# Changing a minibinder against peptidyl-tRNA hydrolase, step by step

The target is an archaeal-type peptidyl-tRNA hydrolase from Polyangiales, possibly one domain of the full protein.

Target sequence: MDASDGLDDAALWAAFTGKTLTHAQWTHRAHLRVAWLHLSRWSLDEAHLRMRAAIIRLNEVHGLEETPARGYFETLTRVWLVLVAAARRERACASSLAFLHAFPSLLDREAPLRFYTRERLMSAHARSVWVEPDRAPLPEP

Starting 65-residue minibinder: GKEPAFPDDEFQVYVKDKDDDDGADAVAVSEKFTSEEEAQKAFDKIKAENPDDSLKFMLWNLNLW

Here is the predicted structure of the unmutated complex.
């Protein structure tokens, strides 16, 4: 049972924006749901800007120290937003949980590796700025 | 298949030849760790035990988000 599944969209949004979402609740499913919620309200670029700031602050609240292998990754975050946006364009959903049910492939945490080698995706450069995929083009958002 | 360490991060040490192209797969050379500190210790030990200038070692978080 995923720790975030008990939160409906309103509760998840309030916990995320209010920084009361616990580290245990900040799961892959929670990341995707929060991404979906942002994209339901804003363009891809604005959603990314807002999530960048919020993830960095939430990580600080959770006591996360940034390391080469841990923390906020710019390219990786954009990749996930593009994948969620593309899926949202394919099918409208009434809630973020319904969205995850409709697109179970997004639950594969290795989905970005379809488009990037791990070496590029996890590089210091890709962590700091957007870099283009090296395996296959990303879908249209 | 894939490691299901949800919601926990998992870390693993990888190696490749520096001269391999960017598309060449790196090879896992450690067990998986849920502690970055323990993974870093493994990385340092493996790198020290393999002082071959042609090798590139990476410590990767398997949780991609």
């Amino acid at each position: 049972m995923d720790a975030s599944d008990g939160l409906d969209d309103a509760a998840l949004w309030a916990a995320f924006t209010g920084k009361t979402l616990t580290h245990a609740q900040w799961t892959h499913r929670a990341h995707l749901r929060v991404a979906w919620l942002h994209l339901s309200r804003w363009s891809l670029d604005e959603a990314h800007l807002r999530m960048r700031a919020a993830i960095i602050r939430l990580n600080e609240v959770h006591g996360l120290e940034e390391t080469p292998a841990r923390g906020y990754f710019e390219t990786l975050t954009r990749v996930w937003l593009v994948l969620v946006a593309a899926a949202r364009r394919e099918r409208a959903c009434a809630s973020s949980l319904a969205f995850l049910h409709a697109f179970p492939s997004l639950l594969d945490r290795e989905a970005p590796l379809r488009f990037y080698t791990r070496e590029r995706l996890m590089s210091a450069h890709a962590r700091s700025v957007w870099v283009e995929p090296d395996r296959a083009p990303l879908p249209e958002p | 298949g894939k490691e299901p360490a949800f919601p926990d991060d998992e870390f693993q040490v990888y190696v490749k030849d520096k001269d391999d192209d960017d598309g060449a797969d790196a090879v896992a050379v450690s067990e998986k760790f849920t502690s970055e500190e323990e993974a870093q210790k493994a990385f340092d030990k493996i790198k020290a035990e393999n002082p071959d200038d042609s090798l590139k070692f990476m410590l990767w978080n398997l949780n991609l988000w």

The target's site combines helix residues, including H23, H28, H62, W80, R118, E119 and M122, with loop residues such as T27, A69, R70 and R109. All structures and binding effects here come from computer prediction, not laboratory measurement. Each step is compared with the baseline, the best design so far.

## 1. W60->R

The binder's W60, on its second strand, rests against target R118, E119 and M122. Think of W60->R as a predicted downgrade to binding, so W60 stays. No reliable pose emerges. Arginine probably suits this spot poorly, bringing positive charge beside target R118 and removing a ring from M122.

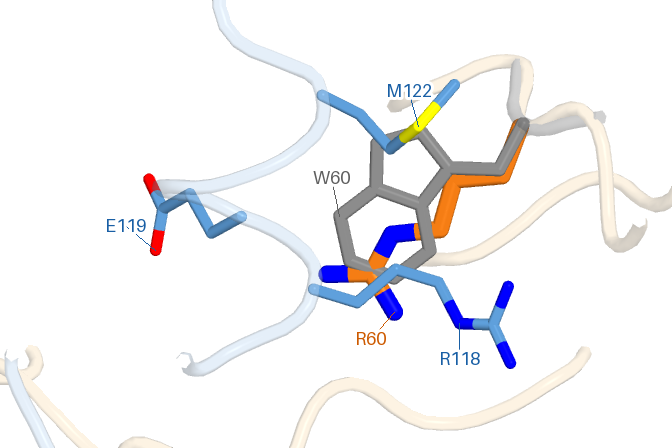
W60->R is overlaid on the earlier pose near R118, E119 and M122, with the old side chain gray, the new one orange and target residues blue. Each close-up shows one of several predicted models, with close polar atoms joined by dashes; the text counts only contacts that most of the models share.

## 2. E36->V

Binder E36, in the helix, hydrogen-bonds and packs with target T67 and forms a salt bridge with R70. The E36->V change is predicted to be neutral for binding and is not kept. Valine only grazes both residues, suggesting that those polar bonds add little, perhaps because water competes for them.

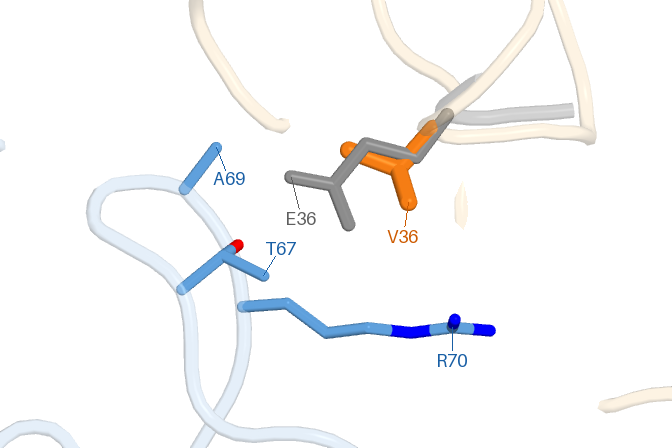
E36->V is shown with target T67, A69 and R70.

## 3. P4->Y

Binder P4, in the N-terminal loop, has no lasting target contact. With P4->Y, the modelled binder appears to bind just as tightly, and the baseline stands. Y4 gains a hydrogen bond to target R70, but through its backbone, so the ring seems to find no useful partner.

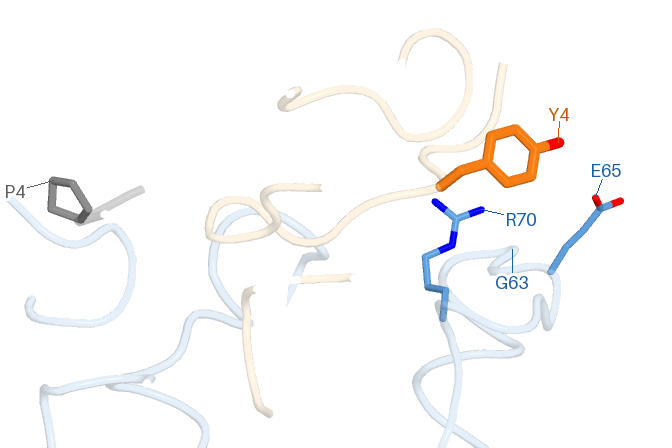
P4->Y is shown near target G63, E65 and R70, with the old binder overlaid on the new pose.

## 4. L59->R

Binder L59, on the second strand, brushes target A69. Evaluated computationally, L59->R neither helps nor hurts binding, so leucine remains. Arginine makes equally slight contact, while other contacts come and go. This side chain probably matters little here.

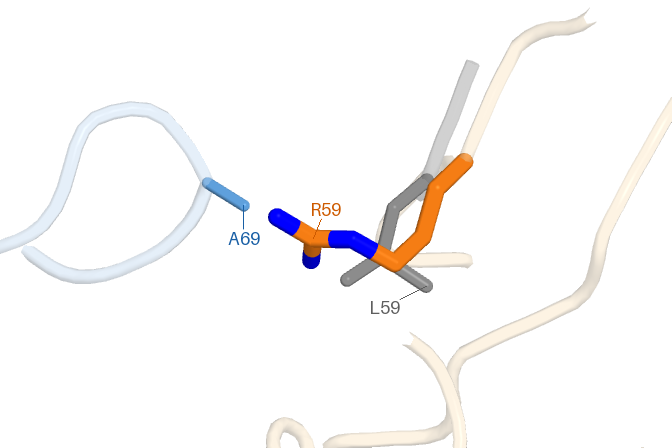
L59->R is shown beside target A69.

## 5. F11->N + E36->F + L64->R

Binder F11, on the first strand, packs against target A69, and E36 engages T67 and R70. Binder L64, in the C-terminal loop, lies against target L76, L113, L121 and M122, with its backbone hydrogen-bonded to W80. Should the binder carry F11->N + E36->F + L64->R, its predicted affinity will fall, so all are dropped.

The variant has no dependable pose. Placing a charge among nonpolar residues at position 64 is a plausible cause, as is losing the F11 ring, but the changes cannot be separated.

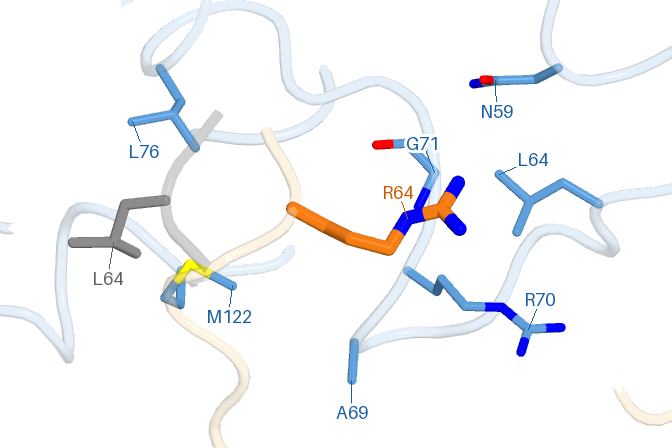
L64->R is overlaid on the earlier pose, with target residues including R70, L76 and M122.

## 6. F6->Y

Binder F6, in the N-terminal loop, leans on target T27 and H28. Think of F6->Y as a large upgrade to predicted binding, which makes it the new baseline.

The pose shifts. Y6 packs against target H23, W26, H62 and L64 and hydrogen-bonds to H62, so its added hydroxyl likely anchors the ring there. Binder D8 also reaches target T27 and binder Y14 bonds to R118, while binder L64 loses its hold on L76, W80 and L113.

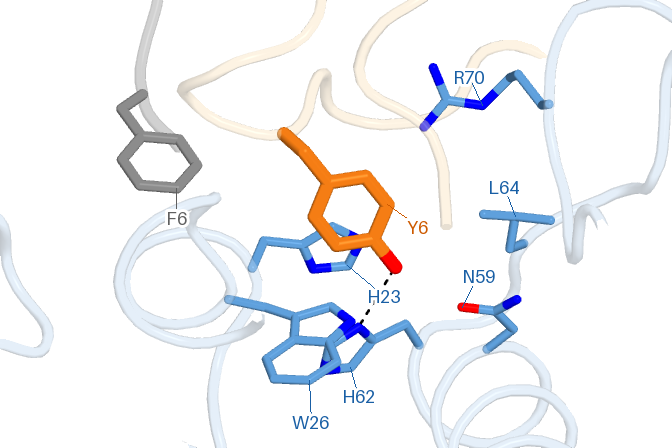
F6->Y is shown with target H23, W26, H62 and L64, with the old binder overlaid on the new pose.

## 7. D8->S

Binder D8, in the same loop, packs against target T27 and R109, hydrogen-bonds to the H28 backbone, and holds R109 through a salt bridge and a backbone hydrogen bond. It also sits near the like-charged target D2. The D8->S change hurts predicted binding and is discarded.

Serine hardly reaches R109, and binder P7 loses T27. Aspartate's bonds apparently outweigh any repulsion from D2.

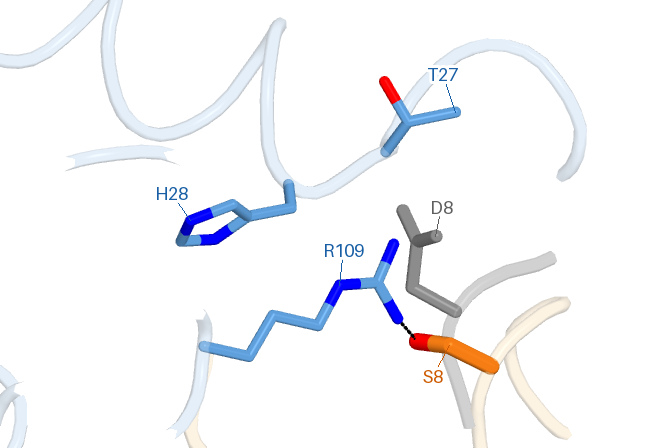
D8->S is shown with target T27, H28 and R109.

## 8. K16->R

Binder K16, on the first strand, packs against target E119 and forms a salt bridge with it. With K16->R, the binder appears to bind less tightly in the prediction, so lysine stays.

Arginine keeps both interactions, but binder Y14 loses target R118 and binder D25 loses T117. The broader arginine tip may unsettle these neighbours.

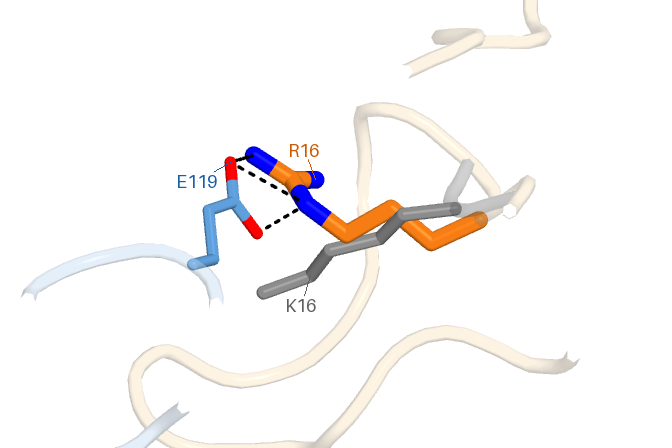
K16->R is shown beside target E119.

## 9. Y6->S

Binder Y6 sits among target H23, W26, H62 and L64, hydrogen-bonded to H62. On evaluation, Y6->S hurts computed binding, and tyrosine is retained.

S6 merely skims H23. The pose shifts, undoing the contacts of binder D8 with target T27 and binder Y14 with R118. A hydroxyl alone seems insufficient without the ring to fill the space and carry it to H62.

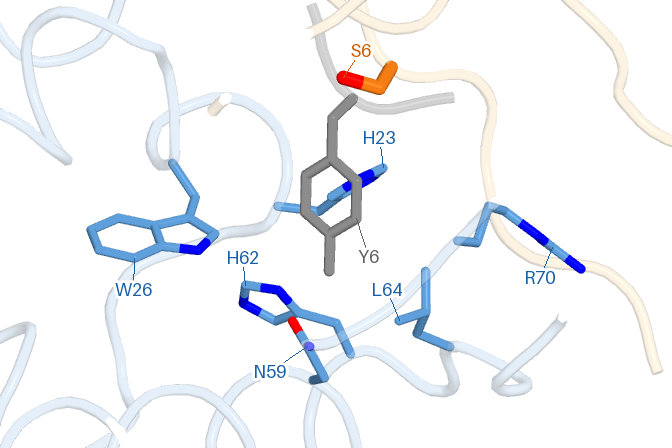
Y6->S is shown with target H23, W26, H62 and L64.

## 10. W60->F

Binder W60 still lies against target R118, E119 and M122. Should the binder carry W60->F, its affinity is expected to rise, and this variant becomes the baseline.

F60 packs against target L113, R118 and M122. Binder D25 gains a salt bridge to R118 and binder M58 packs against it, though D8 loses its salt bridge to target R109. The smaller ring probably lets the neighbours settle closer while preserving the nonpolar face that arginine lacks.

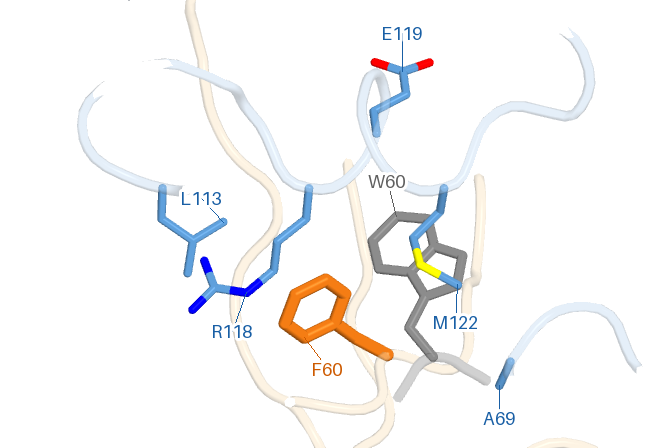
W60->F is shown with target L113, R118, E119 and M122.

## 11. P4->V + A24->V + D53->P

All these binder residues lie in loops. P4 now packs against target H23, A24 grazes T117, and D53 makes no consistent contact. Think of P4->V + A24->V + D53->P as a predicted upgrade to binding, carried forward whole as the baseline.

V4 packs against target H23, G63 and L64, and its backbone hydrogen-bonds to R70. V24 remains marginal and P53 stays off the interface. Since Y4 makes a similar backbone bond without benefit, valine's packing is the likelier contributor, but no change here is tested alone.

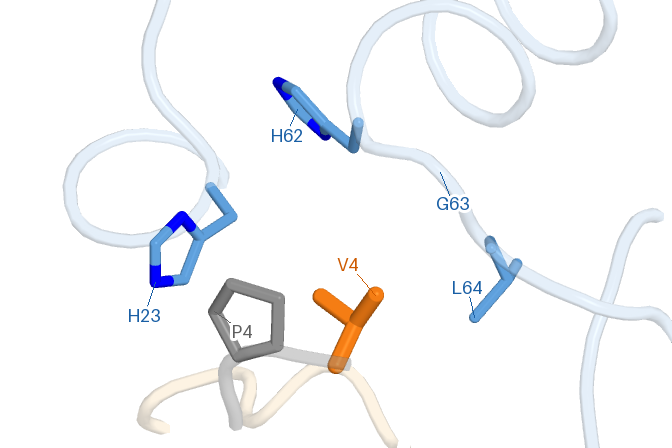
P4->V is shown with target H23, H62, G63 and L64.

## 12. K16->R

In this baseline, binder K16 again has packing and a salt bridge with target E119. The K16->R change is predicted to hurt binding severely, and it is set aside.

The salt bridge survives but the packing does not, and binder M58 loses target R118. Both arginine variants suggest that shape matters alongside charge, although the contacts do not explain so large a drop.

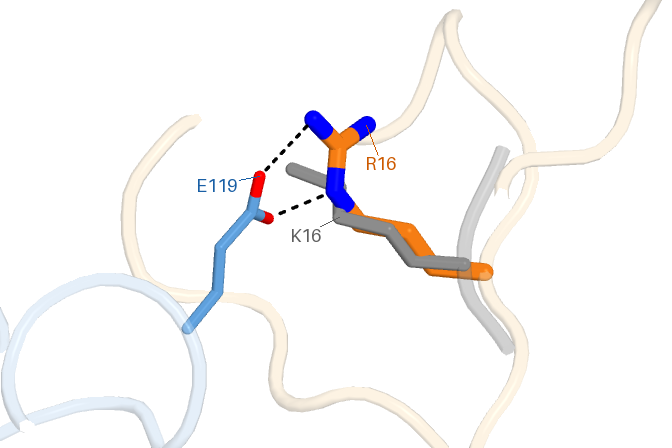
K16->R is shown next to target E119.

## 13. F11->Y

Binder F11 now packs against target A69 and R70. With F11->Y, the modelled binder appears to bind far less tightly, so phenylalanine stays.

Y11 keeps only A69, and binder E36 also loses R70. The hydroxyl finds no hydrogen-bond partner on the target and may crowd that arginine, though these losses only partly explain the outcome.

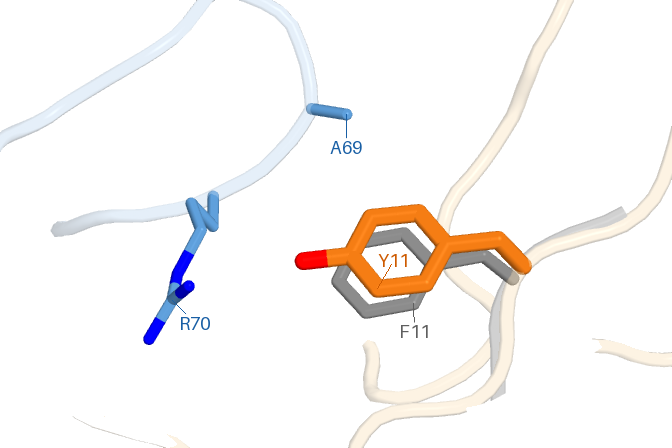
F11->Y is shown with target A69 and R70.

## 14. L64->A

Binder L64 now contacts target F73, L76 and M122. Evaluated by prediction, L64->A neither helps nor hurts binding, leaving the baseline unchanged.

Alanine touches only F73, so leucine's bulk seems dispensable in this pose. If position 64 contributes to the outcome of step 5, arginine's charge or size is a likelier cause than the missing leucine.

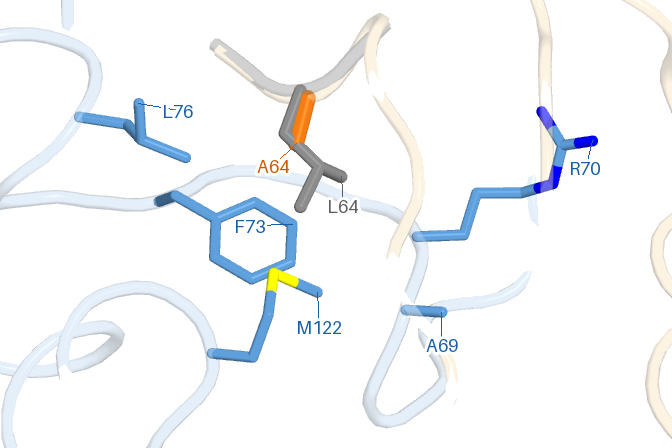
L64->A is shown with target F73, L76 and M122.

## 15. A5->S

Binder A5, in the N-terminal loop, lightly touches target H23. Should the binder carry A5->S, its predicted affinity will hold steady, and alanine is kept. Serine only brushes target H23 and R70, so its hydroxyl apparently has little to do.

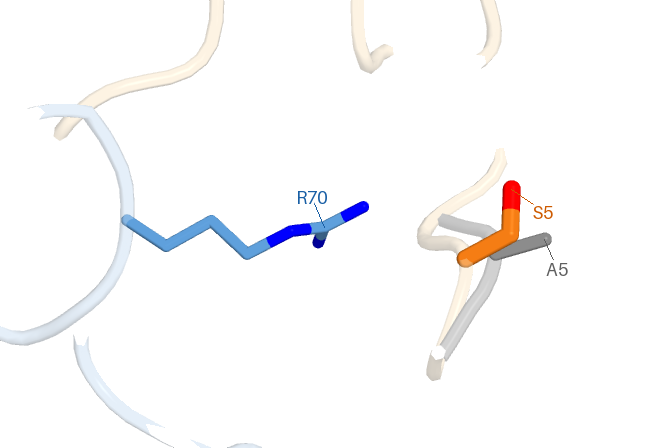
A5->S is shown near target R70.

## 16. P7->L + E36->D + W65->I

Binder P7 packs against target A24 and T27, and E36 engages T67 and R70. The binder's terminal W65 nestles among target H28, H31, L32, A35 and W80, hydrogen-bonding to H28 and, through its backbone, to F73 and T77. Think of P7->L + E36->D + W65->I as a large predicted downgrade to binding, with none of it kept.

The pose shifts. L7 has no stable contact, D36 keeps only the R70 salt bridge, and I65 only H31. Losing the broad tryptophan ring is the leading suspect, especially as position 36 tolerates valine earlier, but the blame cannot be isolated.

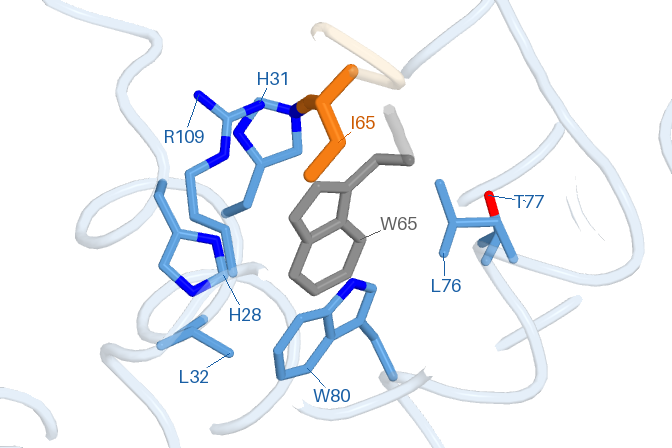
W65->I is shown with target residues including H28, H31, L32 and W80.

## What this target wants

The best design, from step 11, carries P4->V + F6->Y + A24->V + D53->P + W60->F and is predicted to bind far better than the start, with a confidently modelled interface.

Final sequence: GKEVAYPDDEFQVYVKDKDDDDGVDAVAVSEKFTSEEEAQKAFDKIKAENPDPSLKFMLFNLNLW

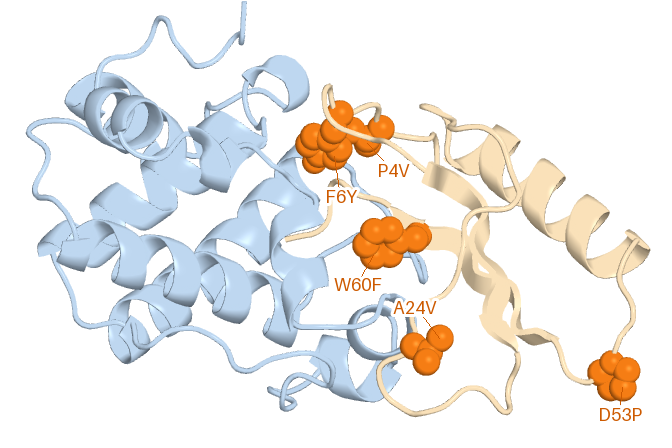
The final complex shows the target in pale blue, the binder in pale orange, and side chains that differ from the start as orange spheres.

The predictions favor aromatic rings matched to their surroundings. Binder position 6 wants tyrosine, to pack among target H23, W26 and H62 and bond to H62. Position 11 prefers phenylalanine against target A69 and R70, as does position 60 against R118 and M122. They also favor aspartate at 8, near target H28 and R109, and lysine at 16, paired with target E119.

Binder V4, P7 and W65 look worth keeping, although they are supported only by their contacts and by combined changes. Positions 5, 36, 59 and 64 each tolerate a single substitution.

The predictions argue against serine at 6 or 8, tyrosine at 11, and arginine at 16 or 60, and less certainly against a charge at 64. Even a conservative swap can matter greatly here, so check what each added atom would meet.